User: The target is the bacterial ribosomal silencing factor RsfS.

Target sequence: MAVTPFELARIAAVAADDKKAKDILVLDLSDQTDVCDYFVICTGDNARMADSIVDEIREKIRKNTGLSPLSTEGREGLKWILVDYGSVVVHVFQPEVRDYYRLERLWEDAPRVDVGLEA

Starting nanobody sequence: EVQLVESGGGLVQAGGSLRLSCAASGFTGRILITDWYRQAPGKQRVVVASIFRNGITVYSNSVKGRFTISRDNAKNTVYLQMNSLKPEDTAVYYCAAAWEDPNGDIDFYWGQGTQVTVSS

Predicted starting complex, target first:
């Protein structure tokens, strides 16, 4: 079972959307890093929602691809959670940290990728 | 008290190299990300490189392949190795960090900056 990095990013984004994550962005970082292909960035309104988004992403990826994360950071505070799948890295923020740090501004050079989330 | 101190800036000829350092002190907890930004005269401050706690590094298009961000955890220091420098790399370079305290709160810190000037 071969999943492409794009397909993996789409599964993560769809899972986040299913849990009502806000401001979902997928960035193509292939020109900005040698270690991954995509960032999937989204916002959960509070700690419980952010944790639920992470759980759904992990569940959906596990079910569809059999993959587990290489690492997870930030599960203790739940304000900025990083879930590393190698080719795809997922970032789940609460709003204050998302707005202050502005990760999407940091990676402004990276193309946004349309993974077909709109209803 | 939390401090980030940049060093290593200076004047260098085009094609040359410099290594910037960002030494962190006064932290309790974990640094989640350290960034290098630069601000050229009359321009907005922009990120050039980032290193995450898990070791992932990210670069802007303008510096990828020429700059390398790295970290020495024993010294709480992040480096920016700048090779093949160009006059357009002239800027004040700042380090910044997001820090997670033991309670899970995230705070942000900036250094004061170090000048890099690349002459042709």
């Amino acid at each position: 079972m071969a999943v492409t990095p794009f397909e993996l990013a789409r599964i993560a984004a769809v899972a986040a959307d299913d849990k009502k994550a806000k401001d979902i962005l997928v960035l193509d970082l292939s020109d900005q890093t040698d270690v991954c292909d995509y960032f999937v960035i989204c916002t959960g309104d509070n700690a419980r929602m952010a944790d639920s988004i992470v759980d759904e992403i992990r569940e959906k990826i596990r079910k569809n691809t059999g993959l587990s994360p290489l690492s997870t950071e930030g599960r203790e505070g739940l304000k900025w959670i990083l879930v590393d799948y190698g080719s795809v890295v997922v970032h789940v923020f609460q709003p204050e940290v998302r707005d202050y740090y502005r990760l999407e501004r940091l990676w402004e050079d990276a193309p946004r990728v349309d993974v077909g989330l709109e209803a | 008290e939390v401090q980030l101190v940049e060093s290593g800036g200076g004047l260098v000829q085009a094609g040359g190299s410099l290594r910037l350092s960002c030494a962190a002190s006064g932290f309790t907890g974990r640094i989640l990300i350290t960034d290098w930004y630069r601000q050229a005269p009359g321009k907005q401050r922009v990120v050039v490189a980032s290193i995450f706690r898990n070791g992932i590094t990210v670069y802007s298009n303008s510096v990828k392949g020429r700059f390398t961000i790295s970290r020495d955890n024993a010294k709480n220091t992040v480096y920016l190795q700048m090779n093949s420098l160009k006059p357009e790399d002239t800027a004040v370079y700042y380090c910044a960090a997001a820090w997670e305290d033991p309670n899970g709160d995230i705070d942000f810190y900036w250094g004061q900056g170090t000048q890099v000037t690349v002459s042709s």

All structures and binding effects here are computed predictions, not measurements.

How does the binder mutation I56T affect the bound state?

Model: It is predicted to destabilise it greatly. The binder's Ile56, in CDR2, rests against the target's Val35 and Val89, and with threonine there is no reliable model of the complex. A smaller, more polar side chain probably suits this hydrophobic patch poorly. The starting design remains the incumbent.

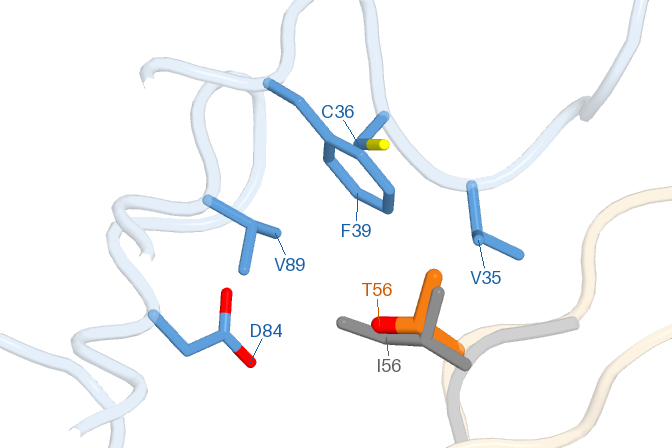
I56T near target Val35, Phe39 and Val89, with the old side chain gray, the new one orange and target residues blue. Here and below, any dashes link polar atoms that lie close in one sampled model; the description keeps to bonds found in a majority of the models.

User: Does D107G improve or worsen binding?

Model: Neither; it looks neutral in the prediction and is not kept. Neither aspartate nor glycine at this CDR3 position makes lasting contact with the target, although the binder's Asn54 picks up a contact with target Leu82.

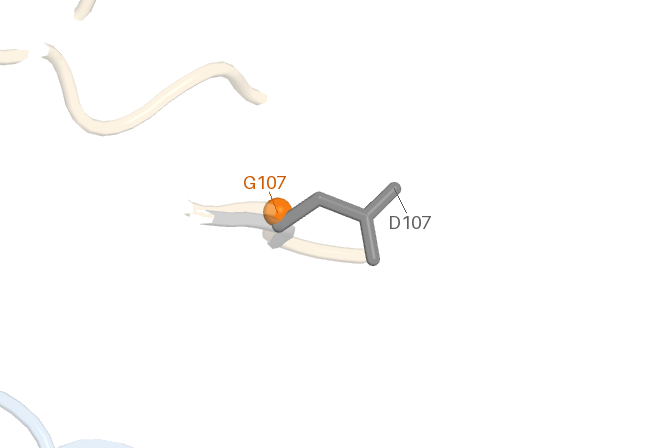
D107G, with no target residue near enough to be drawn.

User: Is V58N good or bad news for binding?

Model: Very bad news, as modelled, so the incumbent stays. Val58 in CDR2 lies against the target's Trp107, whereas the asparagine mutant cannot be placed on the target with confidence. A polar amide is probably a poor substitute for a hydrophobic group beside that ring.

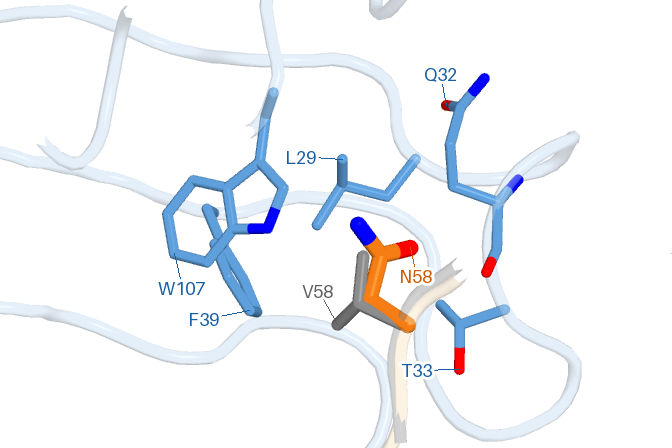
V58N laid onto the earlier design's pose, near target Leu29, Phe39 and Trp107.

User: Is complex formation favoured or disfavoured by N54I?

Model: Favoured, in the prediction, and this mutant becomes the incumbent. Asn54 in CDR2 hydrogen-bonds to the target's Asp84. Isoleucine gives up that bond but fits against target Glu73, Leu82 and Asp84, suggesting that broader packing is worth more here than the polar link.

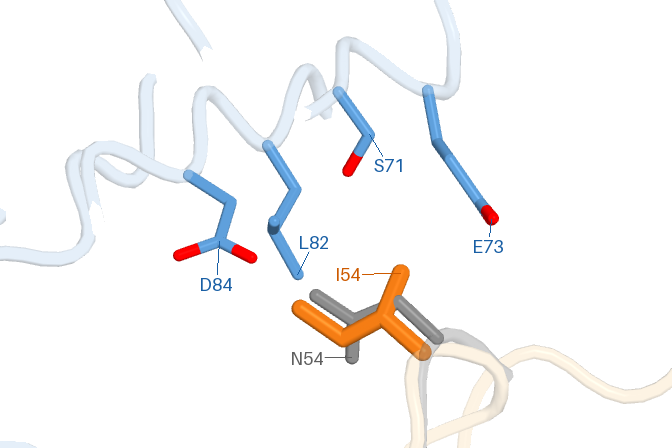
N54I beside target Glu73, Leu82 and Asp84.

User: On this new background, is the I56T mutant likely to gain or lose affinity?

Model: It is expected to lose affinity, so the binder keeps Ile56. Threonine still touches the target's Val35 but exchanges Val89 for Phe39. Again, the patch seems to prefer the larger, wholly nonpolar side chain.

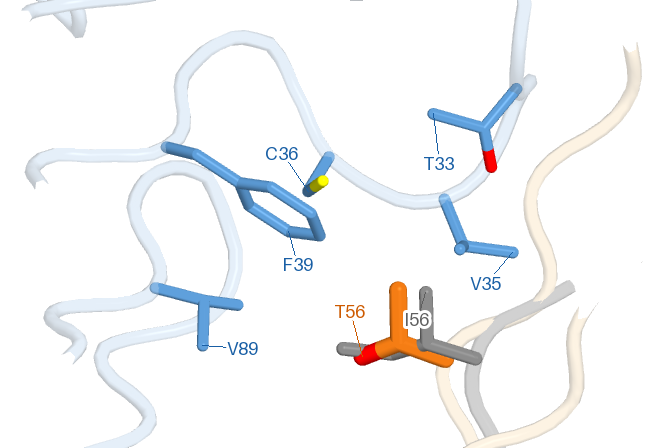
I56T among target Val35, Phe39 and Val89.

User: Where does the Y59R mutant stand relative to the incumbent?

Model: Level in predicted binding, and it is not adopted. Both CDR2 residues form a backbone-to-backbone hydrogen bond with the target's Gln32. Arginine adds further contact with Gln32 and a salt bridge to target Asp34. Meanwhile, the binder's Lys64 trades packing against target Gln32 and Thr33 for a salt bridge to Asp31, so gains and losses may cancel.

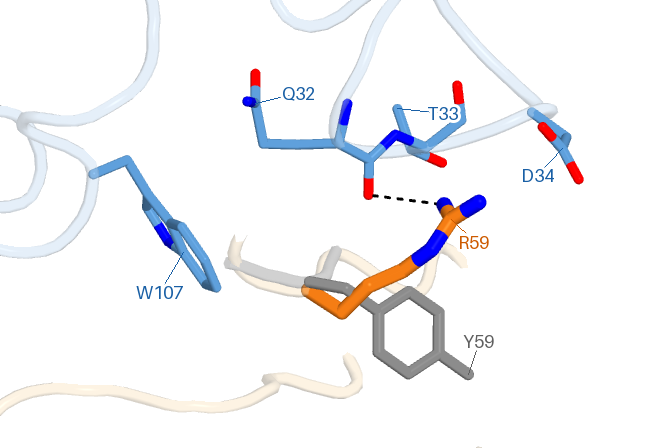
Y59R beside target Gln32, Thr33 and Asp34.

User: What is the impact of G104D on the bound state?

Model: Its computed stability is essentially unaltered, so glycine stays. Gly104 in CDR3 only grazes the target's Gly77 and Lys79. Aspartate settles against Gly77 and makes a backbone hydrogen bond to Lys79, but the binder's Lys64 loses a hydrogen bond to the backbone of target Asp31.

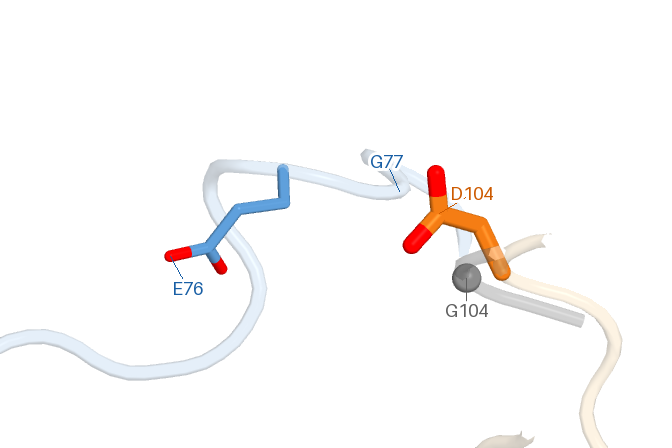
G104D near target Glu76 and Gly77.

User: Can you tell me whether R30K improves or worsens binding to the target?

Model: Neither, by the prediction, and arginine is retained. Arg30 in CDR1 forms a salt bridge with the target's Glu76, while lysine pairs with Glu73 instead. Either positive side chain apparently suits this acidic stretch.

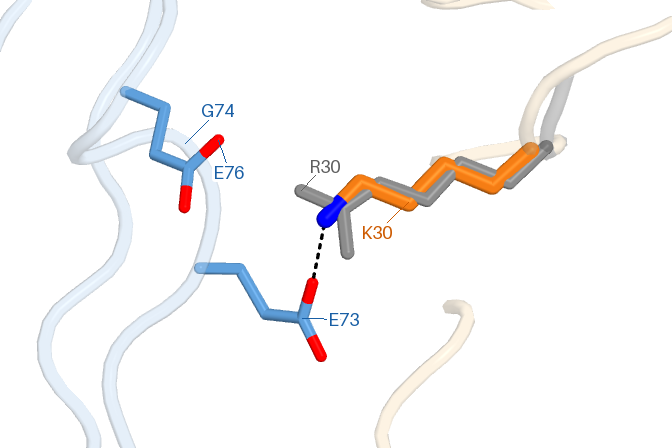
R30K near target Glu73 and Glu76.

User: Is D105L good or bad news for the binder?

Model: Bad news for predicted binding, so it is dropped. Asp105 in CDR3 forms a salt bridge with the target's Lys79. Leucine cannot pair with that charge and finds no lasting contact of its own, which may leave a hydrophobic group exposed.

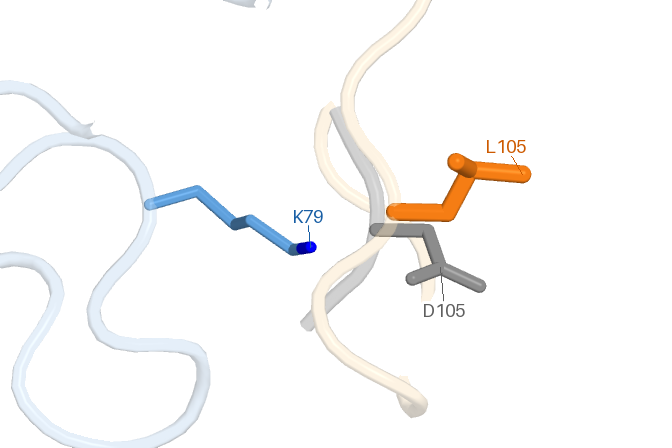
D105L near target Lys79.

User: Does D35M favour or disfavour complex formation?

Model: It is predicted to favour it, making D35M/N54I the incumbent. Asp35 in CDR1 hydrogen-bonds to the target's Tyr101, whereas methionine lies against target Leu106. A nonpolar side chain is probably easier to bury here than a charge.

Other binder residues adjust too: Val58 gains contact with target Phe39, and Asn61 with target Asp109, while Ile33 leaves target Tyr101 and Lys64 loses its hydrogen bond to the backbone of target Asp31.

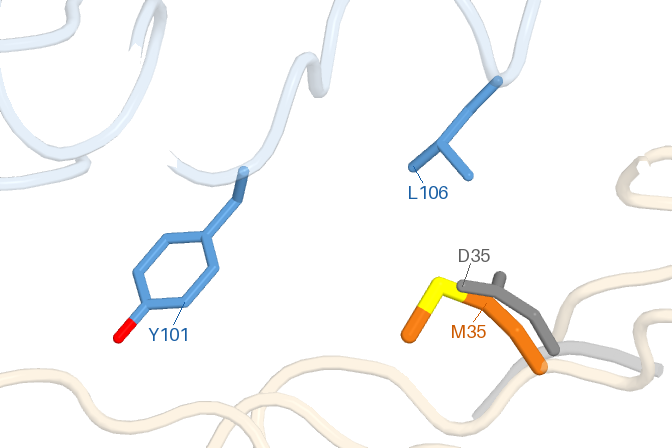
D35M beside target Tyr101 and Leu106.

User: Is the I33V mutant likely to gain or lose affinity?

Model: It is predicted to lose affinity, so isoleucine stays. Both residues at this CDR1 position rest on the target's Trp80, and the binder's Val58 even gains contact with target Leu29. The contacts don't explain the loss, though the shorter valine may fill the space less well.

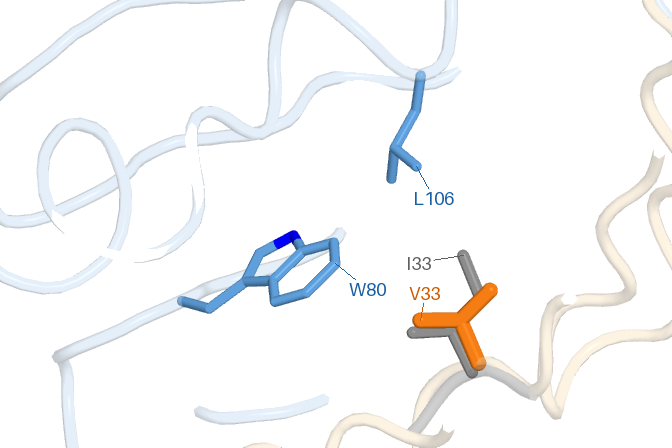
I33V near target Trp80 and Leu106.

User: How does the L32R mutant compare with the incumbent?

Model: It is ahead in predicted binding, so L32R/D35M/N54I takes over. Leu32 in CDR1 only brushes the target's Trp80. Arginine lies along target Glu73 and Trp80, forming a salt bridge with the former and a hydrogen bond to the latter's backbone. Its reach and charge seem to outweigh the packing lost between binder Val58 and target Phe39, and between binder Ile106 and target Lys79.

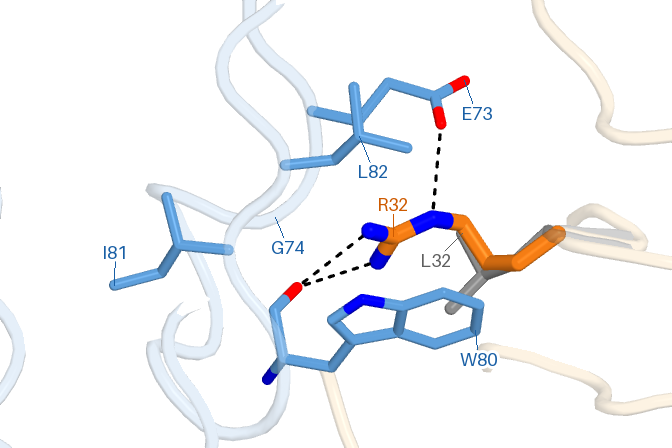
L32R beside target Glu73, Trp80 and Leu82.

User: What does D105S do to the bound state?

Model: The modelled complex is about as stable as before, and aspartate stays. Serine loses the salt bridge to the target's Lys79 and makes no lasting contact in its place. That bridge therefore looks dispensable, at least on this background, and leucine's earlier penalty may owe more to its hydrophobic bulk.

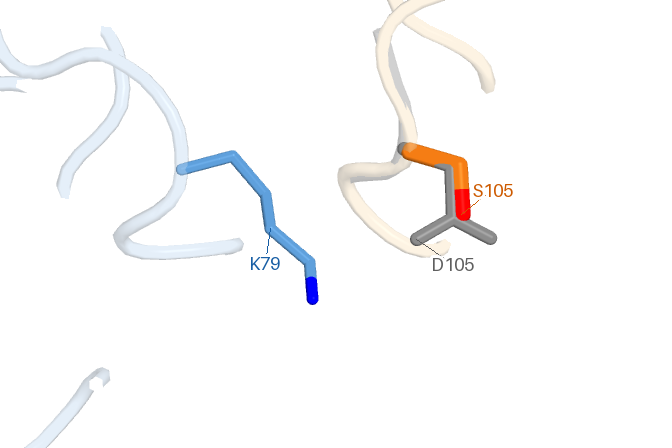
D105S near target Lys79.

User: Does I106L improve or worsen binding?

Model: Neither; it is predicted to be neutral and is not carried forward. Both CDR3 residues sit against the target's Trp80 and Val97 and make a backbone hydrogen bond to its Tyr101. Leucine also reaches target Lys79, without evident benefit.

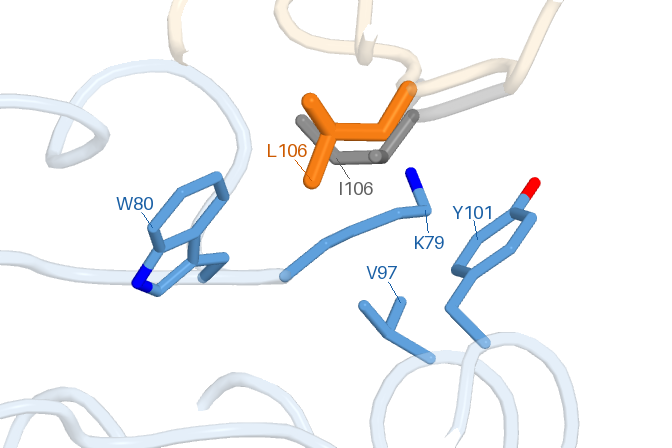
I106L among target Lys79, Trp80, Val97 and Tyr101.

User: Is R30Y good or bad news for binding?

Model: Neither, as computed, so the incumbent stands. By now the binder's Arg30 only skims the target's Glu76, so there seems little to lose when tyrosine makes no lasting contact. The backbone hydrogen bond from binder Ile106 to target Tyr101 also disappears, at no apparent cost.

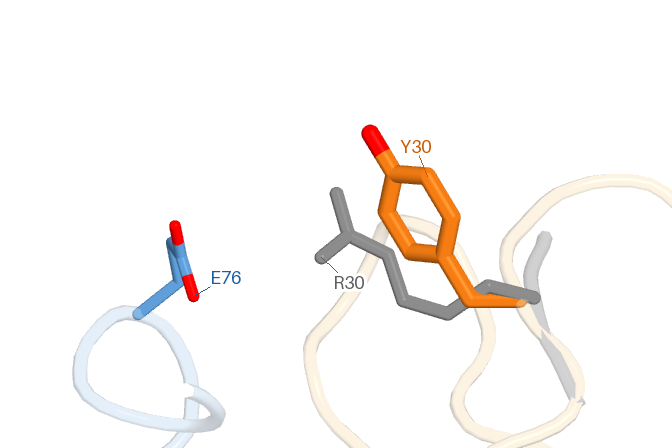
R30Y near target Glu76.

User: Is complex formation favoured or disfavoured by R53Y?

Model: It is essentially unaffected in the prediction, and arginine is kept. Arg53 in CDR2 both leans on the target's Glu73 and forms a salt bridge with it. Tyrosine preserves only the packing, but the binder's Arg30 now pairs with Glu73, which may compensate.

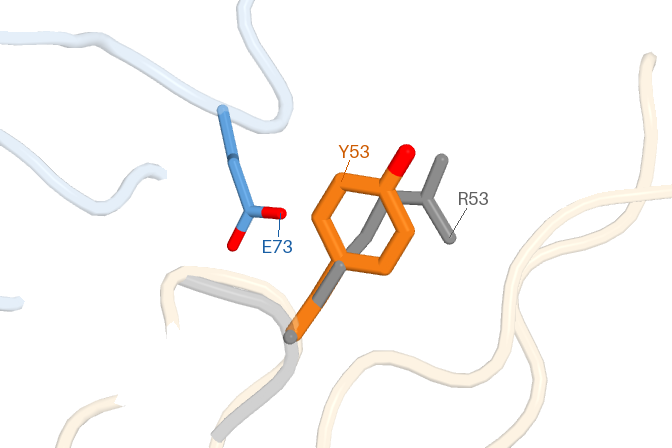
R53Y beside target Glu73.

User: Is the T57Q mutant likely to gain or lose affinity?

Model: Neither; predicted affinity holds, and threonine stays. This CDR2 position hydrogen-bonds to the target's Thr33 through its backbone, which glutamine does as well, so the side chain probably matters little.

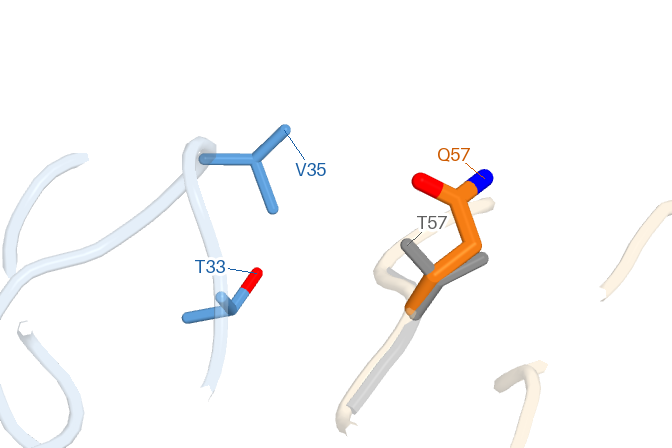
T57Q near target Thr33 and Val35.

User: Which design is best overall?

Model: L32R/D35M/N54I, which is predicted to bind far better than the starting nanobody and has a confidently modelled interface.

Final sequence: EVQLVESGGGLVQAGGSLRLSCAASGFTGRIRITMWYRQAPGKQRVVVASIFRIGITVYSNSVKGRFTISRDNAKNTVYLQMNSLKPEDTAVYYCAAAWEDPNGDIDFYWGQGTQVTVSS

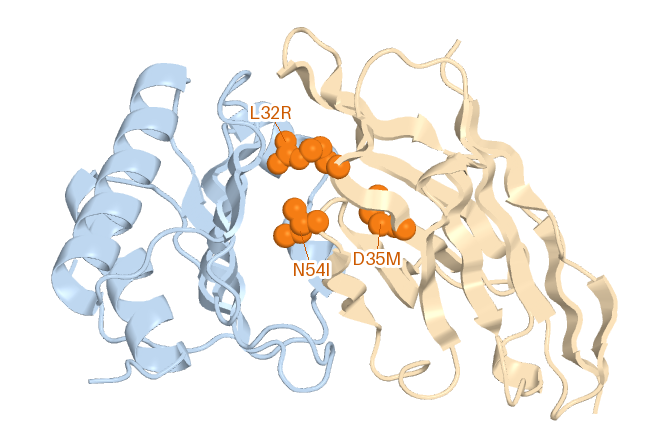
The whole final complex, with the target pale blue, the binder pale orange and the L32R/D35M/N54I side chains as orange spheres.

User: What does this target want from a binder?

Model: The predictions favour a hydrophobic core with polar contacts around it. In the binder's CDR2, that means Ile54 against target Leu82, Ile56 against target Val35 and Val89, and Val58 against target Trp107. The binder's Phe52, though never varied, contacts the target's Phe39, Trp80, Leu82, His91 and Trp107.

In CDR1, they favour a long, positive Arg32 reaching target Glu73 and Trp80, a full-sized Ile33 on that same tryptophan, and a nonpolar Met35 against target Leu106. In CDR3, either isoleucine or leucine at position 106 covers target Trp80 and Val97.

Binder positions 57 and 59 hold the target's Thr33 and Gln32 through backbone hydrogen bonds, alongside polar contacts from framework Asn61 and Lys64. The substitutions tried at binder positions 30, 53, 57, 59, 104 and 107 make little predicted difference, even where they add contacts.

The predictions argue against polar replacements at binder positions 56 and 58, shortening Ile33 to valine, and placing leucine at 105, where a small polar residue suffices.